The surface that this binder covers on the tail assembly chaperone is built mostly from helices, with nonpolar side chains set among polar and charged ones. The binder is a 67-residue minibinder with three helices. All structures and binding effects described here are computed, not measured.

Target sequence: MTKNVMPSAADFKAWTQEDEDKALEALAERMKVKHLIKDDGVWFLAPHGHIYKLPLNLSIDDFVRLSDLQSNTEQIQALKDILTAFAGEDAAKELAKEPTMVPFNILNDYGELLAKIQGVELGKSSASASSSKEKTAVE

Starting binder sequence: SRRAGMSIPELKRELRDALRELRRVLPDRPEVAPARFWAAGLLGNPFATAEQLERLIDYVLRLIAAQ

Computed backbone of the complex, before any changes:
């Protein structure tokens, strides 16, 4: 039996905070993206099937410019600009049609991947480890 | 702990403050951009958890401290 029935006034009165939390969690889960890494890029799969490829080797000029951004609006625009440069204007126009949660989920995953590639976690661990070993006797 | 009992909005404010300090200490450094993209994803997510926010705050503070 389908549940596609218009809500009644009684349904609104019965709606609880628990119901709302569960509905919002289900929505958040449906808006998650998946990703894989291939050909020096990361490919994001949006929940409605669109695929967005973004570079993992940004230029230093791009990183410096992006480090200056202040707001979520500027960062969404930066994501669209990167996508335009890497995959074309049509890809950026498709991203602009996605529900807002999708670009934010891409930013979350992309930012974490970029941080790993910059070597704060991956390629610089030997330098940090050396510093830690040398500093155990200090203090 | 210093963050014990902080709400999600308070943790988001703490993250914003940490990012402001990161930019002040490390202007024009490539490390700032990925952290800001990561934070934009969490700050824009109403289901961000305390653990996720604390993890990113600690990451940002470690970048600051490494200077």
């Amino acid at each position: 039996m389908t549940k596609n029935v218009m809500p009644s006034a009684a349904d609104f009165k019965a709606w609880t905070q628990e119901d709302e939390d569960k509905a919002l969690e289900a929505l958040a889960e449906r808006m998650k993206v998946k990703h894989l890494i291939k050909d020096d890029g990361v490919w994001f799969l949006a929940p409605h099937g669109h695929i967005y490829k973004l570079p993992l080797n940004l230029s230093i000029d791009d990183f410096v410019r992006l480090s200056d951004l202040q707001s979520n609006t500027e960062q969404i625009q930066a994501l669209k600009d990167i996508l335009t440069a890497f995959a074309g204007e049509d890809a950026a126009k498709e991203l602009a049609k996605e529900p807002t949660m999708v670009p934010f989920n891409i930013l979350n995953d992309y930012g974490e991947l970029l941080a790993k590639i910059q070597g704060v976690e991956l390629g610089k661990s030997s330098a940090s480890a050396s510093s830690s070993k040398e500093k155990t006797a200090v203090e | 702990s210093r963050r014990a009992g902080m709400s999600i909005p308070e943790l988001k404010r703490e993250l914003r403050d940490a990012l402001r300090e990161l930019r002040r200490v490390l202007p024009d450094r490539p490390e700032v951009a990925p952290a800001r993209f990561w934070a934009a994803g969490l700050l824009g997510n109403p289901f961000a958890t305390a653990e996720q926010l604390e993890r990113l705050i600690d990451y940002v503070l470690r970048l600051i401290a490494a200077q």

At the start, the binder's second helix makes most of the contact, lying against target residues that include F63, L66, L107, Y110 and A115. Each step is compared with the baseline, the best design so far, which is initially the starting binder.

## Step 1: position 32

Replacing V with S at position 32, in the binder's second helix, is expected to make little difference. Valine rests against target S67, whereas serine has no lasting contact, so that packing appears dispensable. The baseline keeps V32.

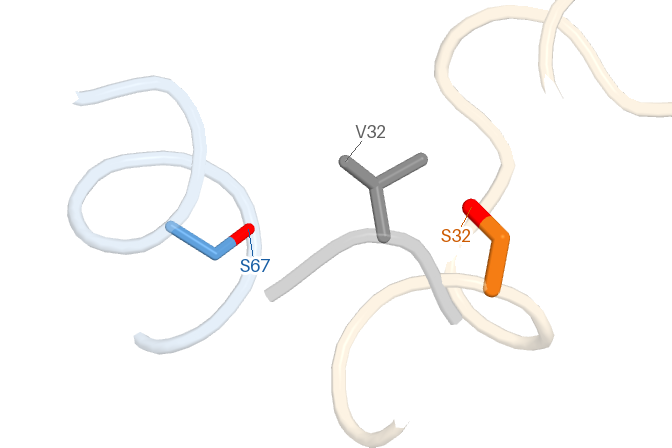
V to S at binder position 32 beside target S67, with the old side chain in gray, the new one in orange and target residues in blue. In every panel, a dashed line is a polar contact in that particular model; only those that persist from model to model count as bonds in the text.

## Step 2: position 38

W to M at position 38, also in the second helix, is expected neither to help nor to hurt. Tryptophan lies against target N108, G111 and E112. Methionine keeps G111 and E112 and trades N108 for L122, suggesting that another sizable nonpolar side chain can cover this patch. W38 stays.

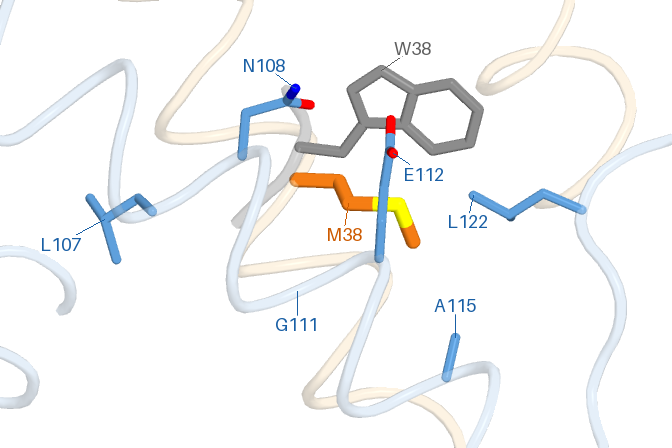
W to M at binder position 38, with target L107, N108, G111, E112, A115 and L122.

## Step 3: position 31

E to M at position 31, near the start of the second helix, is expected to help. Glutamate only grazes target Q118, while M31 forms a backbone hydrogen bond to it. Binder Y59 also gains a hydrogen bond to Q118, as binder P30 and P34 lose their contacts with it and P30 meets target V64.

Methionine's side chain does not make the new bond, so it may act indirectly, by changing how the helix settles. M31 enters the baseline.

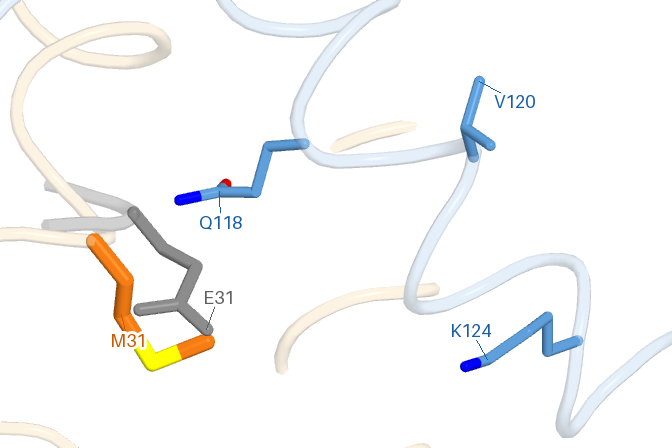
E to M at binder position 31, with target Q118, V120 and K124.

## Step 4: positions 37 and 41

Together, F to L at position 37 and G to A at position 41 are expected to hurt greatly. In the baseline's second helix, F37 nestles among target L66, A78, I82, L107 and Y110, and G41 brushes target F104, L107 and N108. The variant cannot be placed reliably on the target. Leucine may underfill the nonpolar pocket, or alanine may crowd a close approach, but the effects cannot be separated. Neither replacement is kept.

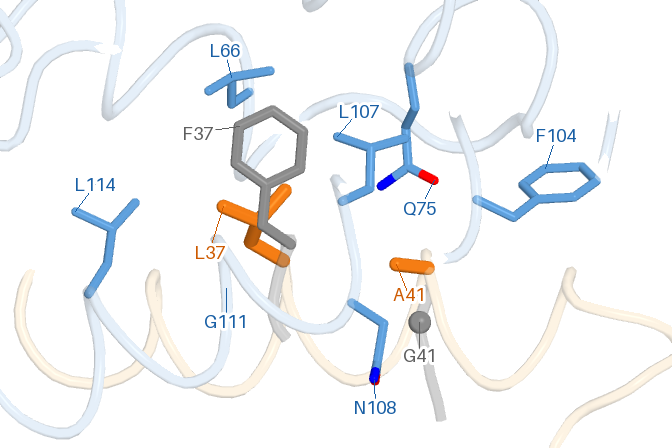
F to L at binder position 37 and G to A at 41, with target residues including L66, F104, L107 and N108.

## Step 5: positions 23 and 41

R to A at position 23 with G to D at position 41 is expected to hurt severely. R23, in the first helix, forms a salt bridge with target D68 in the starting design but has no stable contact in this baseline. The variant's placement is too uncertain to assign contacts. Forcing a charged aspartate toward target F104 and L107 is a plausible cause, though it is not tested alone. The baseline stands.

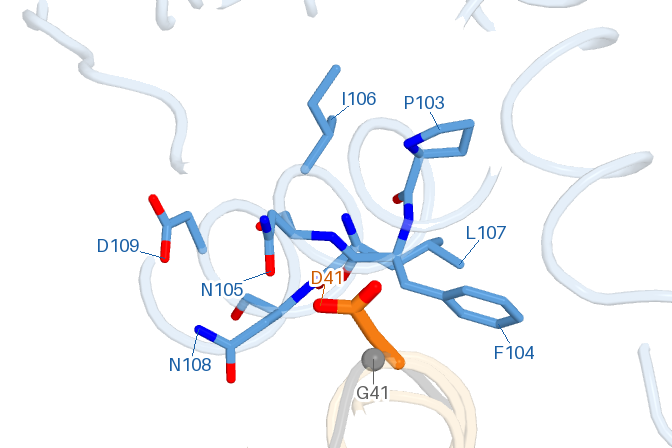
G to D at binder position 41, overlaid on the earlier design's pose beside target P103 through D109.

## Step 6: position 33

A to M at position 33, in the second helix, is expected to help. Alanine scarcely reaches target F63 and S67. Methionine packs against both, extends to L66 and Q70, and makes a backbone hydrogen bond to Q70; binder P30 also gains contact with S67. The long, flexible side chain probably fills space that alanine leaves empty. M33 is carried forward.

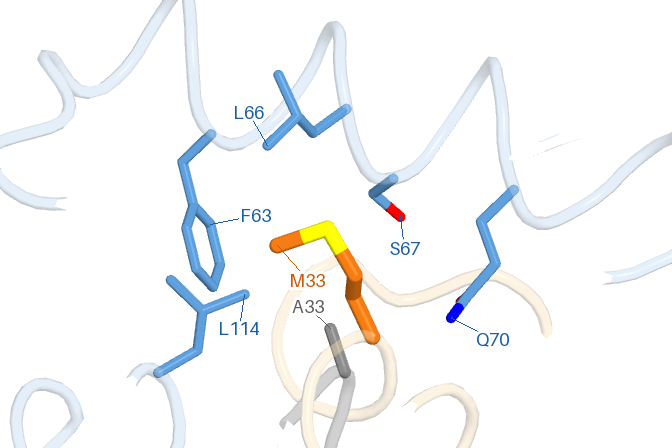
A to M at binder position 33, with target F63, L66, S67, Q70 and L114.

## Step 7: position 38

W to Q at position 38 is expected to hurt greatly. Glutamine retains target G111 and E112 but loses N108 and A115. The binder shifts, and its M33 lets go of target Q70. New hydrogen bonds from binder R36 to the target backbone apparently do not compensate. Since methionine is tolerated here on an earlier baseline, glutamine's polarity is a likelier problem than the missing rings. W38 remains.

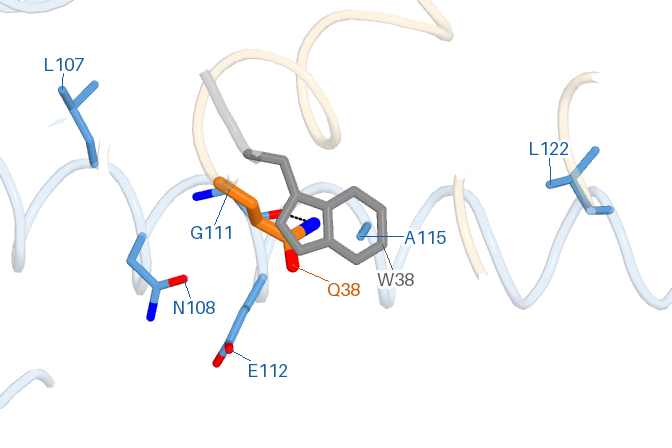
W to Q at binder position 38, with target L107, N108, G111, E112, A115 and L122.

## Step 8: position 59

In the third helix, Y to E at position 59 is expected to hurt badly. Tyrosine lies against target A115 and V120 and hydrogen bonds to Q118. Glutamate holds none of these contacts, and the binder moves. A shorter, charged side chain seems a poor substitute for one that offers both a nonpolar ring and a hydroxyl group. The baseline keeps Y59.

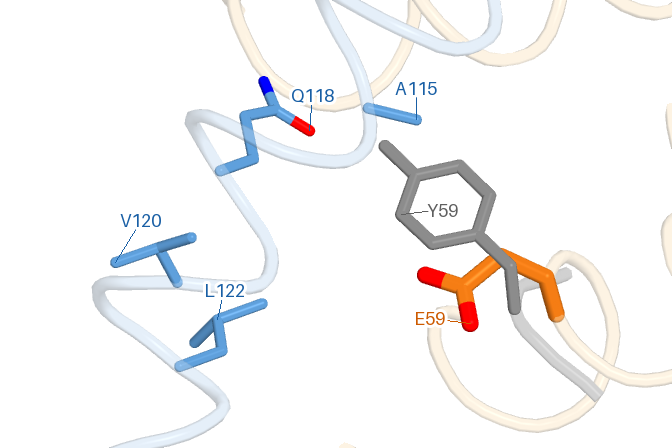
Y to E at binder position 59, with target A115, Q118, V120 and L122.

## Step 9: position 31

Changing M to F at position 31 is expected to hurt. Phenylalanine preserves the backbone hydrogen bond to target Q118 and adds packing against it. Binder M33 and F37 gain contacts too, but M33 loses target Q70 and binder P30 loses target S67. The rigid ring may improve its own fit at its neighbors' expense. M31 is retained.

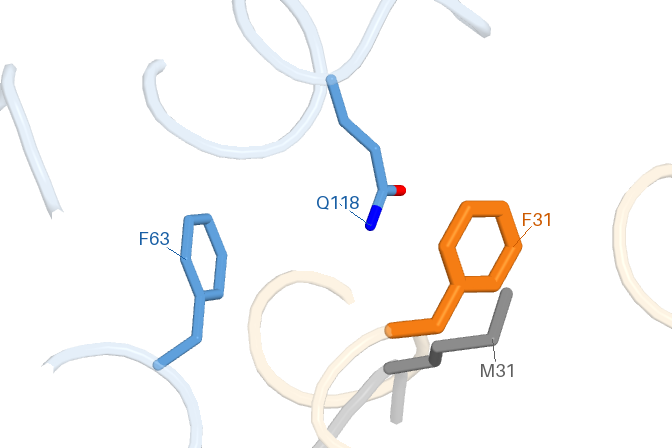
M to F at binder position 31, with target F63 and Q118.

## Step 10: position 55

R to N at position 55, in the third helix, is expected to leave binding about the same. Arginine forms a salt bridge with target E112, while asparagine finds no steady partner. Surface charge pairs often contribute little because water competes for both groups, which may be the case here. R55 stays.

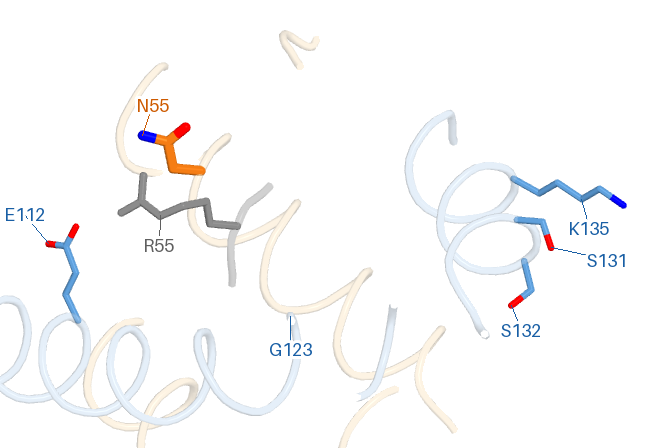
R to N at binder position 55, with target E112, G123, S131, S132 and K135.

## Step 11: positions 36 and 38

Combining R to A at position 36 with W to Q at position 38 is expected to hurt severely. In the second helix, R36 packs against and hydrogen bonds to target Q70, whereas alanine merely skims target Q75. Q38 again loses target N108 and A115. The binder shifts, and its M31 and M33 lose their backbone hydrogen bonds to the target. Q38 alone carries a large penalty, so the cost of A36 is unknown. Both are discarded.

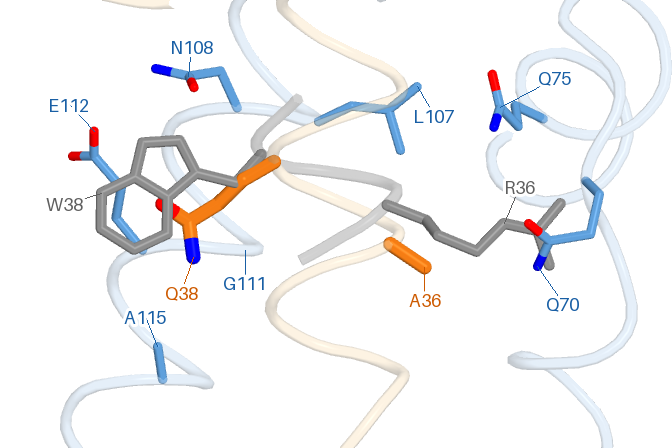
R to A at binder position 36 and W to Q at 38, with target residues including Q70, Q75, N108 and A115.

## Step 12: position 51

Little change is expected from E to R at position 51, in the third helix. Neither side chain makes sustained contact with the target, which probably explains why reversing the charge is tolerated. The baseline keeps E51.

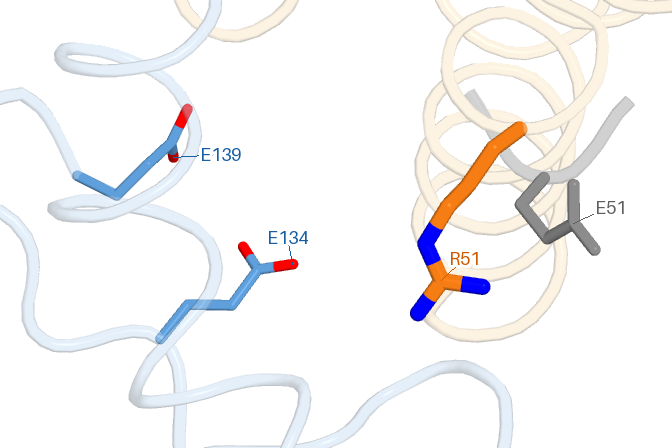
E to R at binder position 51, with target E134 and E139.

## Step 13: positions 12 and 53

K to R at position 12, in the first helix, and L to I at position 53, in the third, are together expected to help. Neither position steadily touches the target before or after, so the contacts do not explain the gain, and neither replacement can be credited alone. Both join the baseline.

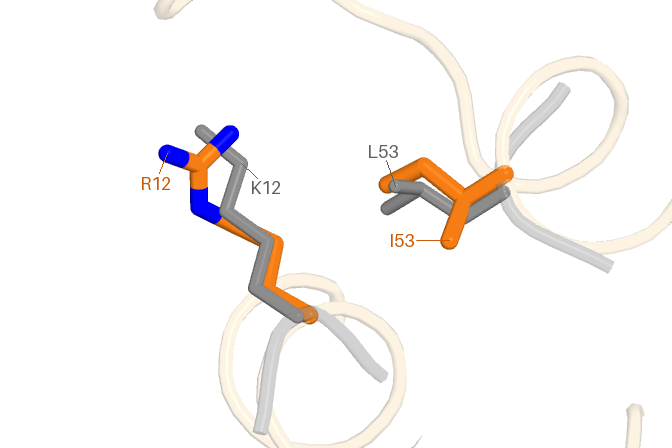
K to R at binder position 12 and L to I at 53, with no target residue near enough to draw.

## Step 14: position 38

On the updated baseline, W to Q at position 38 is again expected to hurt greatly. Glutamine keeps only target G111 and E112, giving up N108 and A115. As the binder moves, its M33 loses target Q70, although its R23 gains a hydrogen bond there. The repetition supports a need for nonpolar bulk at position 38, and tryptophan stays.

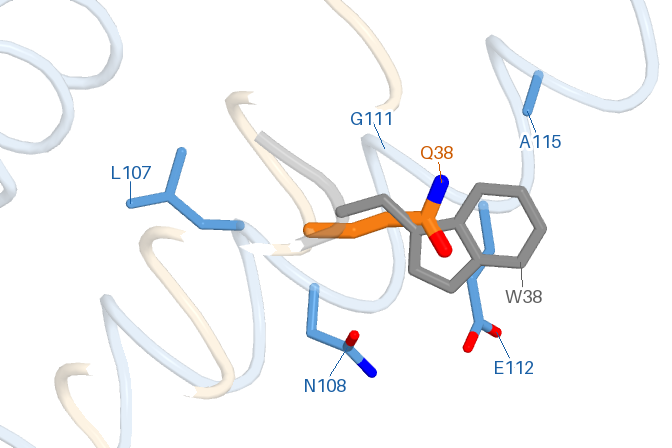
W to Q at binder position 38, with target L107, N108, G111, E112 and A115.

## Step 15: position 29

R to K at position 29, in the loop before the second helix, is expected to be roughly neutral. Arginine pairs with target E139, while lysine loses that salt bridge and only brushes target S67. E139 ends the target chain, where mobility may make it a weak anchor. R29 is kept.

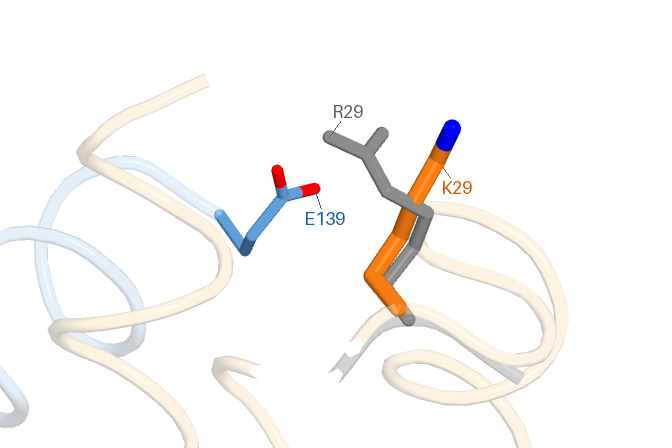
R to K at binder position 29, with target E139.

## Step 16: position 33

Reverting M to A at position 33 is expected to hurt badly. Alanine still meets target F63 and L66 but loses S67 and Q70, including the backbone hydrogen bond. Binder P30 and F37 lose S67 and Q70, respectively, and binder D28 approaches the like charge of target D68. This agrees with step 6: methionine's reach seems to seat this part of the helix. M33 remains.

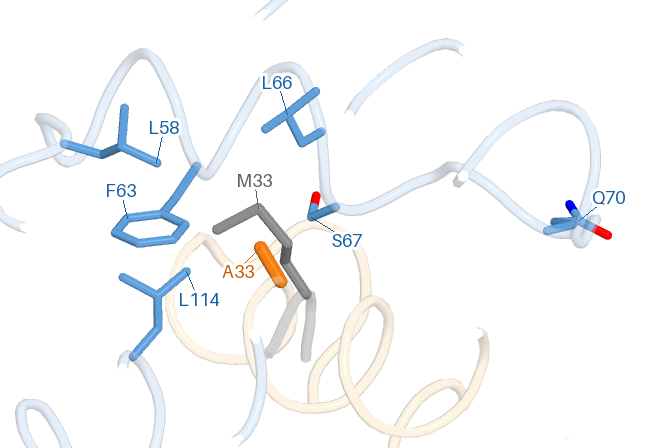
M to A at binder position 33, with target L58, F63, L66, S67, Q70 and L114.

## The resulting design

The best design is the baseline from step 13, which carries K to R at position 12, E to M at 31, A to M at 33 and L to I at 53. It is predicted to be a far better binder than the start, and its interface is modelled with confidence.

Final binder sequence: SRRAGMSIPELRRELRDALRELRRVLPDRPMVMPARFWAAGLLGNPFATAEQIERLIDYVLRLIAAQ

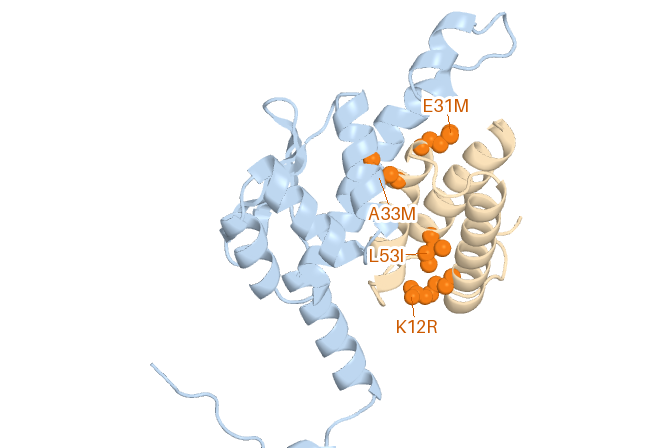
The whole final complex, with the target in pale blue, the binder in pale orange and side chains that differ from the start as orange spheres.

For this target, the predictions favor a second helix that presents large nonpolar side chains. Binder M33 reaches across target F63, L66, S67 and Q70, and binder W38 covers the patch around target G111 and A115, with methionine tolerated there in the starting design. At position 31, methionine is preferred to glutamate or phenylalanine. From the third helix, Y59 supplies a ring against target A115 and a hydrogen bond to Q118. Keeping binder F37 in its pocket and glycine at 41 also looks prudent, though that evidence comes only from paired replacements.

The salt bridges from binder positions 29 and 55 each appear dispensable, while R12 and I53 are favored as a pair despite making no steady contact. The predictions argue most strongly against shrinking position 33 to alanine, placing polar glutamine at 38, or exchanging the ring at 59 for a negative charge.